A minibinder against a Butyrivibrio leucine-rich repeat protein

An aspartate sits exposed on a strand in the middle of this site, offering a negative charge among small side chains and other acids. It belongs to the target, a leucine-rich repeat domain-containing protein from an unclassified Butyrivibrio. All structures and binding outcomes here are computational, predicted by a model rather than measured.

Target sequence: MQCIDTDISSIDTGLFPKLRDLQIGGTKIDSIDLSNNPELEALDVSDTVIGNLDLSNNPKLMAVHCSNCDNLCSLDLKNNPHIQEISIDYSGISKLDVSGFSEINTVVCDMDDEILGCDERLILRRDK

Starting binder, 63 residues: LPASLLPSGDPKDPSYAMRAVFWYPRYGYSFEEIIDYLANERGFSEEAIEFAKLYERVRRRNQ

Folding the sequences together gives this model.
């Protein structure tokens, strides 16, 4: 589902229980309920004002893009064992520990962000 | 390439180029098609394009 560059401020994801891909980048959405999306594999919330992201019901999630999410200050991935890609560049997140993620292959962040638990070759840093 | 797969934004911002390299392949577009589109149709800067190429290289190395 691709809901980009719209004035949409909410979406009822419970209407799409088999959703695997969700892109809401550039929308006015400030919160998203993903508790009814157990098949979700890829999420892009970049360029939103989202301040909280509950991923506890998304065990198949492989990629999360939070680029330019100034209001997102933490990301809890304890229930997302299959994460391969994470983007936190220009977010409120400054520290990310990925030591528990055996499938991690790419982390995108700011120059000053502290990334723990992966090979430096997996980390892509943007200038501020 | 369908513009609905990539939000409008600053073509100097590497995050849009990176996300194009992430999203377009899921809908059957090749890396070469994506780079050509970004450079020639969307007017992305050389710096943003180089970041997208580095992103692709990192992802392929680990597959």
């Amino acid at each position: 589902m691709q809901c980009i560059d719209t004035d949409i401020s909410s979406i009822d994801t419970g209407l799409f229980p088999k959703l695997r891909d969700l892109q809401i980048g550039g929308t006015k959405i400030d919160s998203i309920d993903l508790s009814n999306n157990p098949e979700l594999e890829a999420l892009d919330v970049s360029d939103t004002v989202i301040g909280n992201l509950d991923l506890s019901n998304n065990p198949k999630l492989m990629a999360v893009h939070c680029s330019n999410c100034d209001n997102l200050c933490s990301l809890d991935l304890k229930n997302n064992p299959h994460i391969q890609e994470i983007s936190i560049d220009y977010s409120g997140i400054s520290k990310l520990d990925v030591s528990g993620f055996s499938e991690i292959n790419t982390v995108v962040c700011d120059m000053d962000d502290e990334i723990l638990g992966c090979d430096e070759r997996l980390i892509l840093r943007r200038d501020k | 390439l369908p513009a609905s797969l990539l939000p409008s934004g600053d073509p100097k911002d590497p995050s849009y180029a990176m996300r194009a390299v992430f999203w377009y392949p899921r809908y059957g577009y090749s890396f070469e098609e994506i780079i050509d589109y970004l450079a020639n149709e969307r007017g992305f800067s050389e710096e943003a394009i180089e970041f997208a190429k580095l992103y692709e290289r990192v992802r392929r190395r680990n597959q």

That aspartate is the target's Asp44. The binder's first helix lies across it and the neighboring strands, while its third helix covers the target's Val108 and Leu124. Substitutions are always in the binder, and each mutant is made from and compared with the current lead, initially the starting design.

The first mutant, P7A, R19Y and V58F, is strongly disfavored by the calculation. In the lead, loop residue Pro7 rests on the target's Ile4, Arg19 in helix 1 forms salt bridges with the target's Asp44 and Asp47, and Val58 in helix 3 meets the target's Leu124. Tyrosine cannot replace that positive charge, a plausible cost, but the mutant has no reliable pose in which to check.

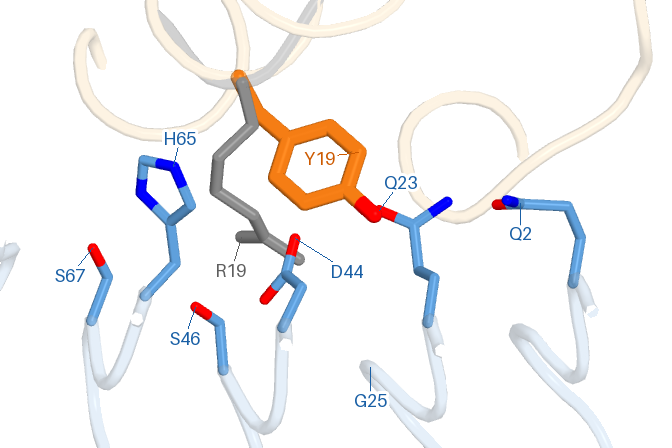
R19Y laid onto the earlier pose near the target's Asp44 and Ser46, with the old side chain gray, the new one orange and target residues blue. Dashes in these pictures mark polar contacts in a single prediction; the discussion ignores those that don't recur across predictions.

With L5A, R19H and Y27F, predicted binding is weaker. The binder's Leu5 only grazes the target, whereas its Tyr27 hydrogen-bonds to the target's Gln2 through a hydroxyl that phenylalanine lacks. Histidine is shorter than arginine and mostly neutral, so it probably serves the aspartates poorly. The new contacts are uncertain.

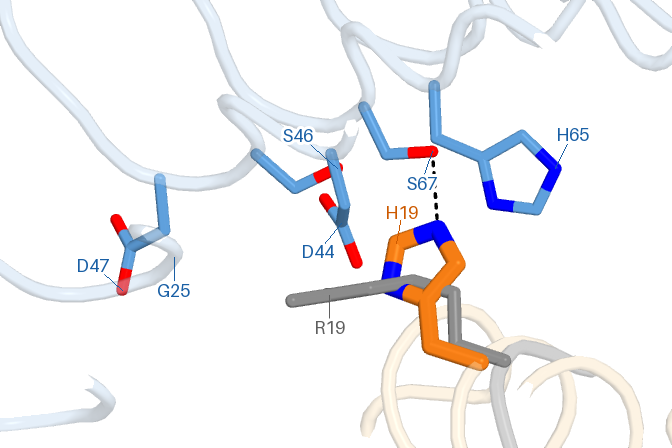
R19H beside the target's Asp44, Ser46 and Asp47.

F22M, F51Y and R59M together are far inferior by the score. Phe22 in helix 1 normally covers the target's Ala42, Ala63, His65 and Glu85, where the small alanines leave room for a ring. In helix 3, Phe51 lies against the target's Val108, Leu124 and Arg126, and Arg59 pairs with its Glu85. Losing a ring, adding a hydroxyl by a greasy patch or removing a charge could each hurt, and no dependable pose separates them.

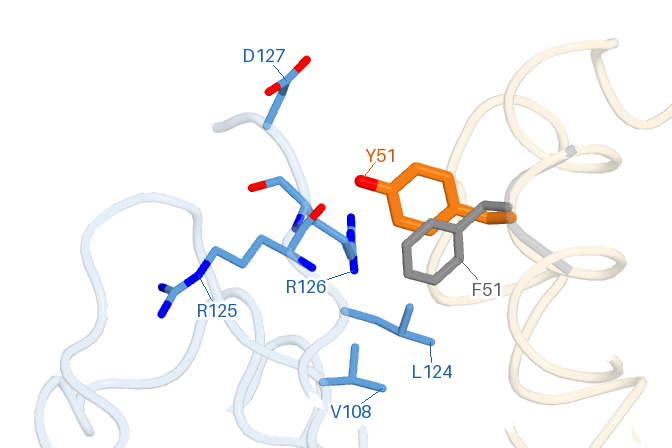
F51Y laid onto the earlier pose near the target's Val108, Leu124 and Arg126.

The combination of K12R, V21L and R26Y is predicted to destabilize the complex greatly. The binder's Lys12 and Val21 make no lasting contact, but Arg26 in helix 1 forms a salt bridge with the target's Asp21. That lost pairing is the natural suspect, although the mutant cannot be placed reliably and the other substitutions might disturb the fold.

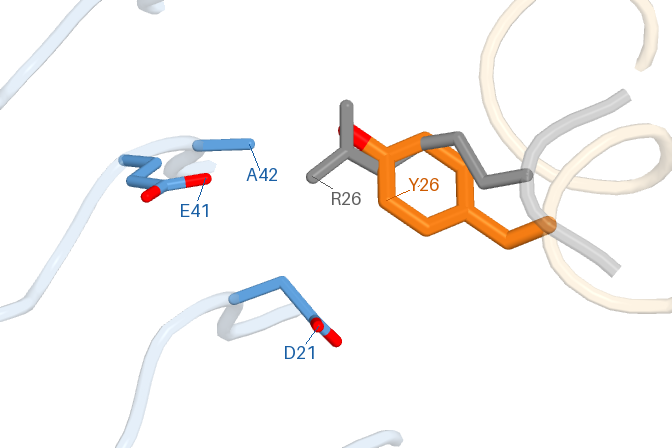
R26Y near the target's Asp21, Glu41 and Ala42.

Predicted binding is much weaker for S8Q, Y55F and R59M. Loop residue Ser8 has no steady partner. In helix 3, however, Tyr55 hydrogen-bonds to the target's Glu85, and Arg59 pairs with the same acid. Phenylalanine and methionine offer neither interaction, so the carboxylate may be left unsatisfied, though no trustworthy pose shows this.

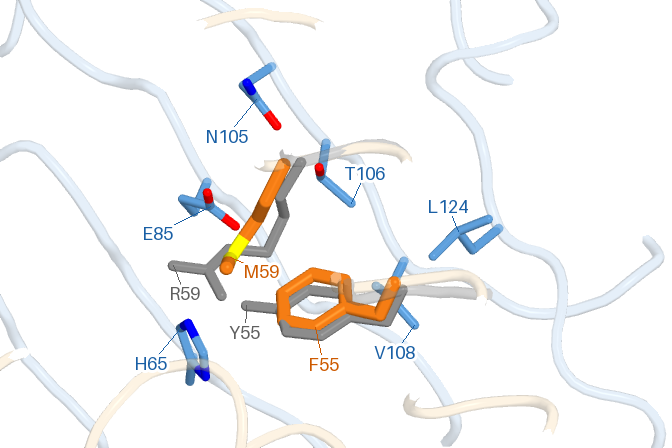
Y55F and R59M near the target's Glu85, Thr106 and Val108.

The calculation heavily disfavors R26H, F51D and V58I, and leaves their contacts unresolved. Histidine probably cannot maintain the binder's Arg26 bridge to the target's Asp21. Aspartate at position 51 would put a charge where a ring covered the target's Val108 and Leu124, which is usually costly. Isoleucine at 58 is a milder change whose effect is hidden by the others.

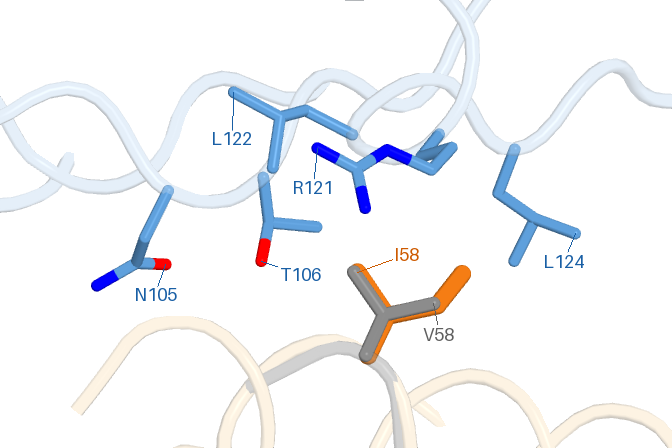
V58I near the target's Thr106, Leu122 and Leu124.

A mutant carrying R19V and R59K is greatly inferior by the score. Lysine keeps the charge that faces the target's Glu85, albeit with less reach. Valine gives up both the charge and the length that let the binder's Arg19 engage Asp44 and Asp47. It seems the likelier cause, but the pose is too uncertain to tell.

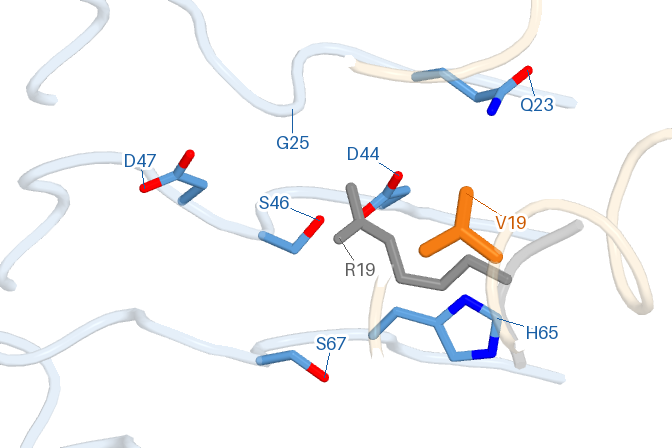
R19V beside the target's Asp44, Ser46 and Asp47.

Y16L, R26P and Y55M are expected to destabilize the complex severely. Tyr16 in helix 1 has no steady target contact. Proline removes the salt bridge to the target's Asp21 and may distort that helix, while methionine lacks the hydroxyl that the binder's Tyr55 presents to Glu85. Again the model finds no convincing placement.

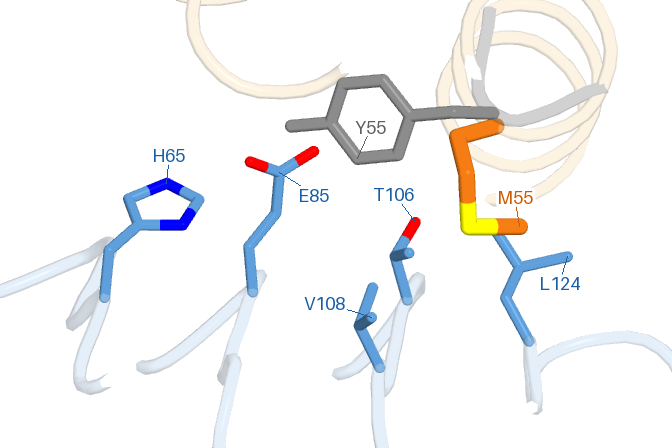
Y55M laid onto the earlier pose near the target's Glu85, Thr106 and Leu124.

The pair Y16V and N62F is strongly favored by the calculation and becomes the current lead. Near the end of helix 3, Asn62 touched the target's Asn105 and hydrogen-bonded to its backbone. Phenylalanine gives up that bond but spreads over Asn105, Arg121 and Leu122. Val16, like the tyrosine before it, has no steady partner, so any contribution is presumably indirect.

Elsewhere, the binder's Ser8 gains a hydrogen bond to the backbone of the target's Ile4, Tyr27 gains one to Asp21, and Val58 reaches Leu122, while Tyr55 leaves Val108. This mutant alone cannot divide the credit between its substitutions.

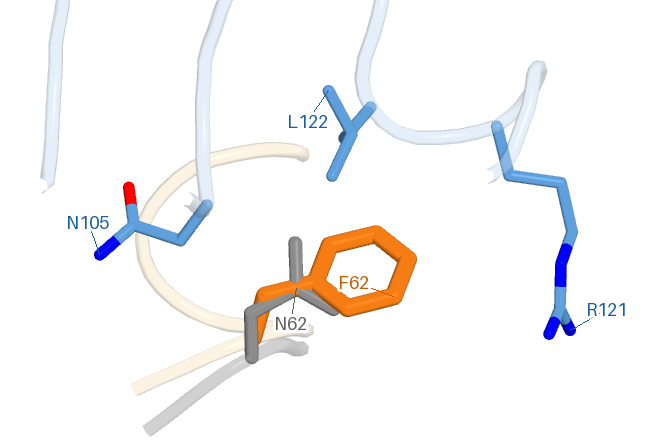
N62F near the target's Asn105, Arg121 and Leu122.

Adding L6F, S15W and R19H makes predicted binding far weaker, with no dependable pose. Loop residue Leu6 only brushes the target's Ile4. In helix 1 of the current lead, Ser15 hydrogen-bonds to the target's Asn68, and Arg19 bonds to Ser46 as well as the aspartates. Bulky tryptophan and mostly neutral histidine could both disrupt this polar cluster.

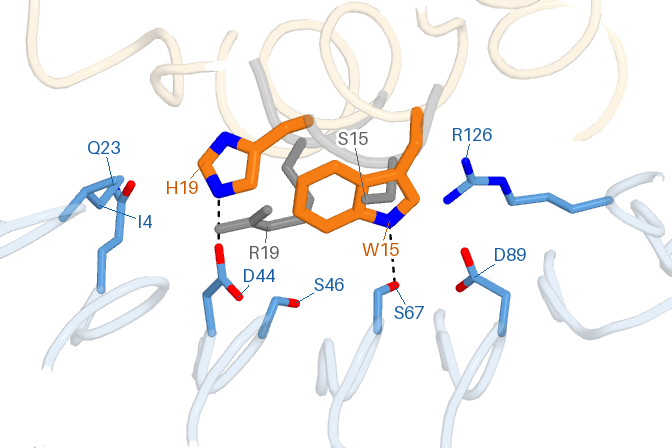
R19H and S15W near the target's Asp44, Ser46 and Asp89.

P14Y, M18T and V58T prove far inferior by the score. In helix 1, Tyr14 still lies against the target's Arg126, as proline did, but the shorter Thr18 loses methionine's contact with Val108. Thr58 keeps valine's contacts with the target's Leu122 and Leu124, now bringing a hydroxyl to them. Poorer hydrophobic coverage may explain the result, although contacts also shift along the binder's opening loop and its Arg19 loses the bond to Ser46.

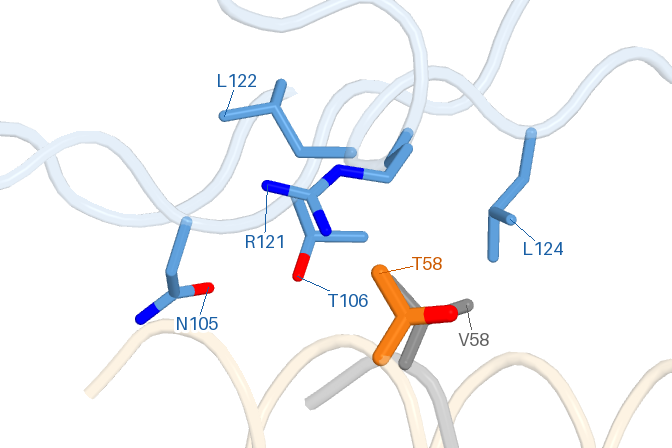
V58T near the target's Leu122 and Leu124.

R61L with F62N leaves predicted binding essentially unchanged, and the current lead stays. Arg61 in helix 3 lay against the target's Arg121, like charge beside like charge; leucine removes that repulsion but makes only glancing contact. The restored Asn62 touches just the target's Asn105, and the binder's Phe51 regains Leu124. Either the effects cancel or neither matters much.

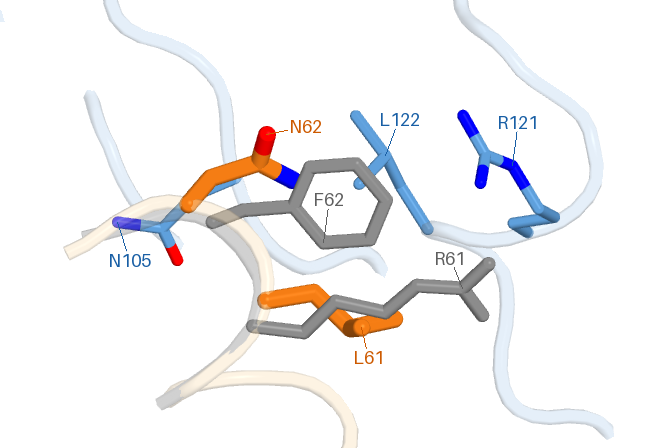
F62N and R61L near the target's Asn105, Arg121 and Leu122.

The calculation is similarly indifferent to S30A with F62N, which are not kept. Loop position 30 has no steady contact with either side chain. Asn62 meets the target's Asn105 and Leu122 but loses Arg121, and helix 3 shifts some contacts around Val108 and Leu124. Since the phenylalanine again appears dispensable, Y16V may account for much of the earlier gain, though it is never tested alone.

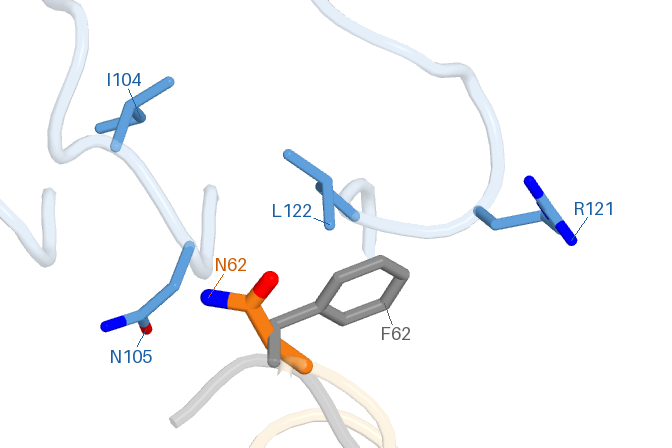
F62N near the target's Asn105, Arg121 and Leu122.

R19W and V58I are predicted to destabilize the complex sharply. Tryptophan brings bulk but no charge to the target's Asp44 and Asp47, and isoleucine enlarges a side chain already against its Leu122 and Leu124. The pose is unresolved, but every replacement of the binder's Arg19 so far has removed a dependable positive charge and accompanied a loss.

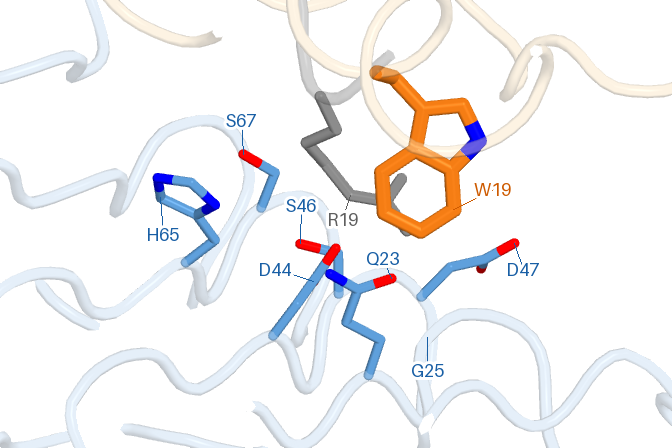
R19W beside the target's Asp44, Ser46 and Asp47.

For D13N, R26L and F51M, predicted binding is much weaker. Loop residue Asp13 had a salt bridge to the target's Arg126 and a hydrogen bond to Asn68; asparagine escapes the nearby like charge of Asp47 but keeps only a hydrogen bond to Arg126. Leu26 merely skims the target's Asp21, where arginine paired with both Asp21 and Glu41. Met51 leaves the target's Val108 and Arg126 and just brushes Arg125. Any of these losses could contribute.

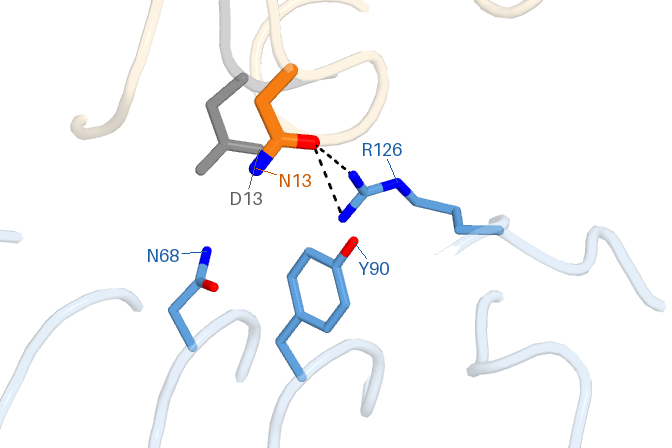
D13N near the target's Asn68, Tyr90 and Arg126.

The mutant with P25R, R61L and F62N is superior by the score and becomes the current lead. Leu61 rests on the target's Arg121 without repulsion, and Asn62 retains only Asn105. Those two substitutions were neutral as a pair, so the gain points to P25R, at least in their company. Yet neither proline nor arginine at 25 steadily touches the target. Replacing proline may relax helix 1, or the added charge may suit the acidic surface. The binder's neighboring Arg26 now lies against the target's Asp21 and Ala42, and Phe51 regains Leu124.

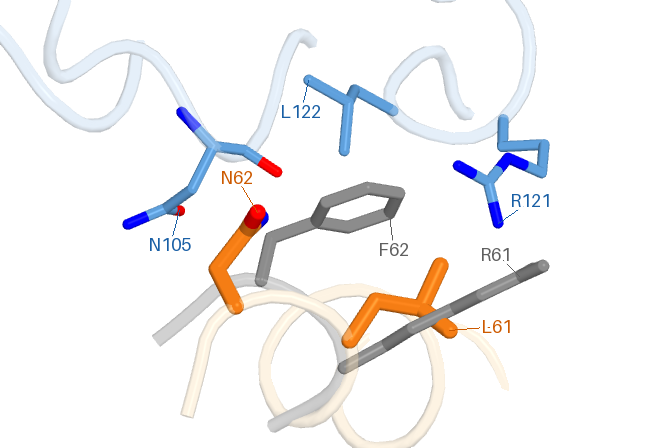
F62N and R61L near the target's Asn105, Arg121 and Leu122.

This last lead is the best design overall, strongly favored over the start and with a confidently modelled interface. It carries Y16V, P25R and R61L, with position 62 back to asparagine.

Final binder: LPASLLPSGDPKDPSVAMRAVFWYRRYGYSFEEIIDYLANERGFSEEAIEFAKLYERVRRLNQ

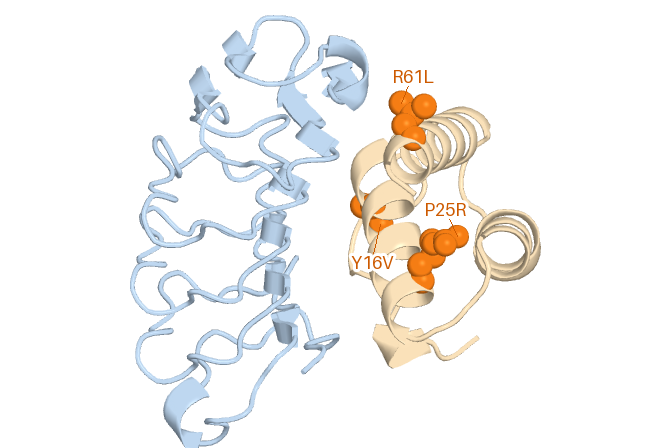
The final complex, with the target pale blue, the binder pale orange and side chains that differ from the start as orange spheres.

The predictions favor a binder that meets this target's acids with long, positive side chains: Arg19 for the target's Asp44 and Asp47, and Arg26 for its Asp21 and Glu41. Between these arginines, the rings of Phe22 and Trp23 cover the strands around the target's Ala42, with Trp23 also hydrogen-bonding to Asp44. The binder's Tyr55 supplies a hydroxyl for Glu85, and its Asp13 a negative charge for Arg126. The target's Val108, Leu122 and Leu124 appear to want nonpolar cover, provided by Met18, Phe51, Leu54 and Val58.

The calculations argue against neutralizing those arginines, removing the Tyr55 hydroxyl or putting polar groups on the hydrophobic patch, although these changes always came with others. Positions 61 and 62 look tolerant. The favored mutants leave the central contacts intact and include changes to helix 1 residues that make no steady contact, with valine at 16 and arginine at 25.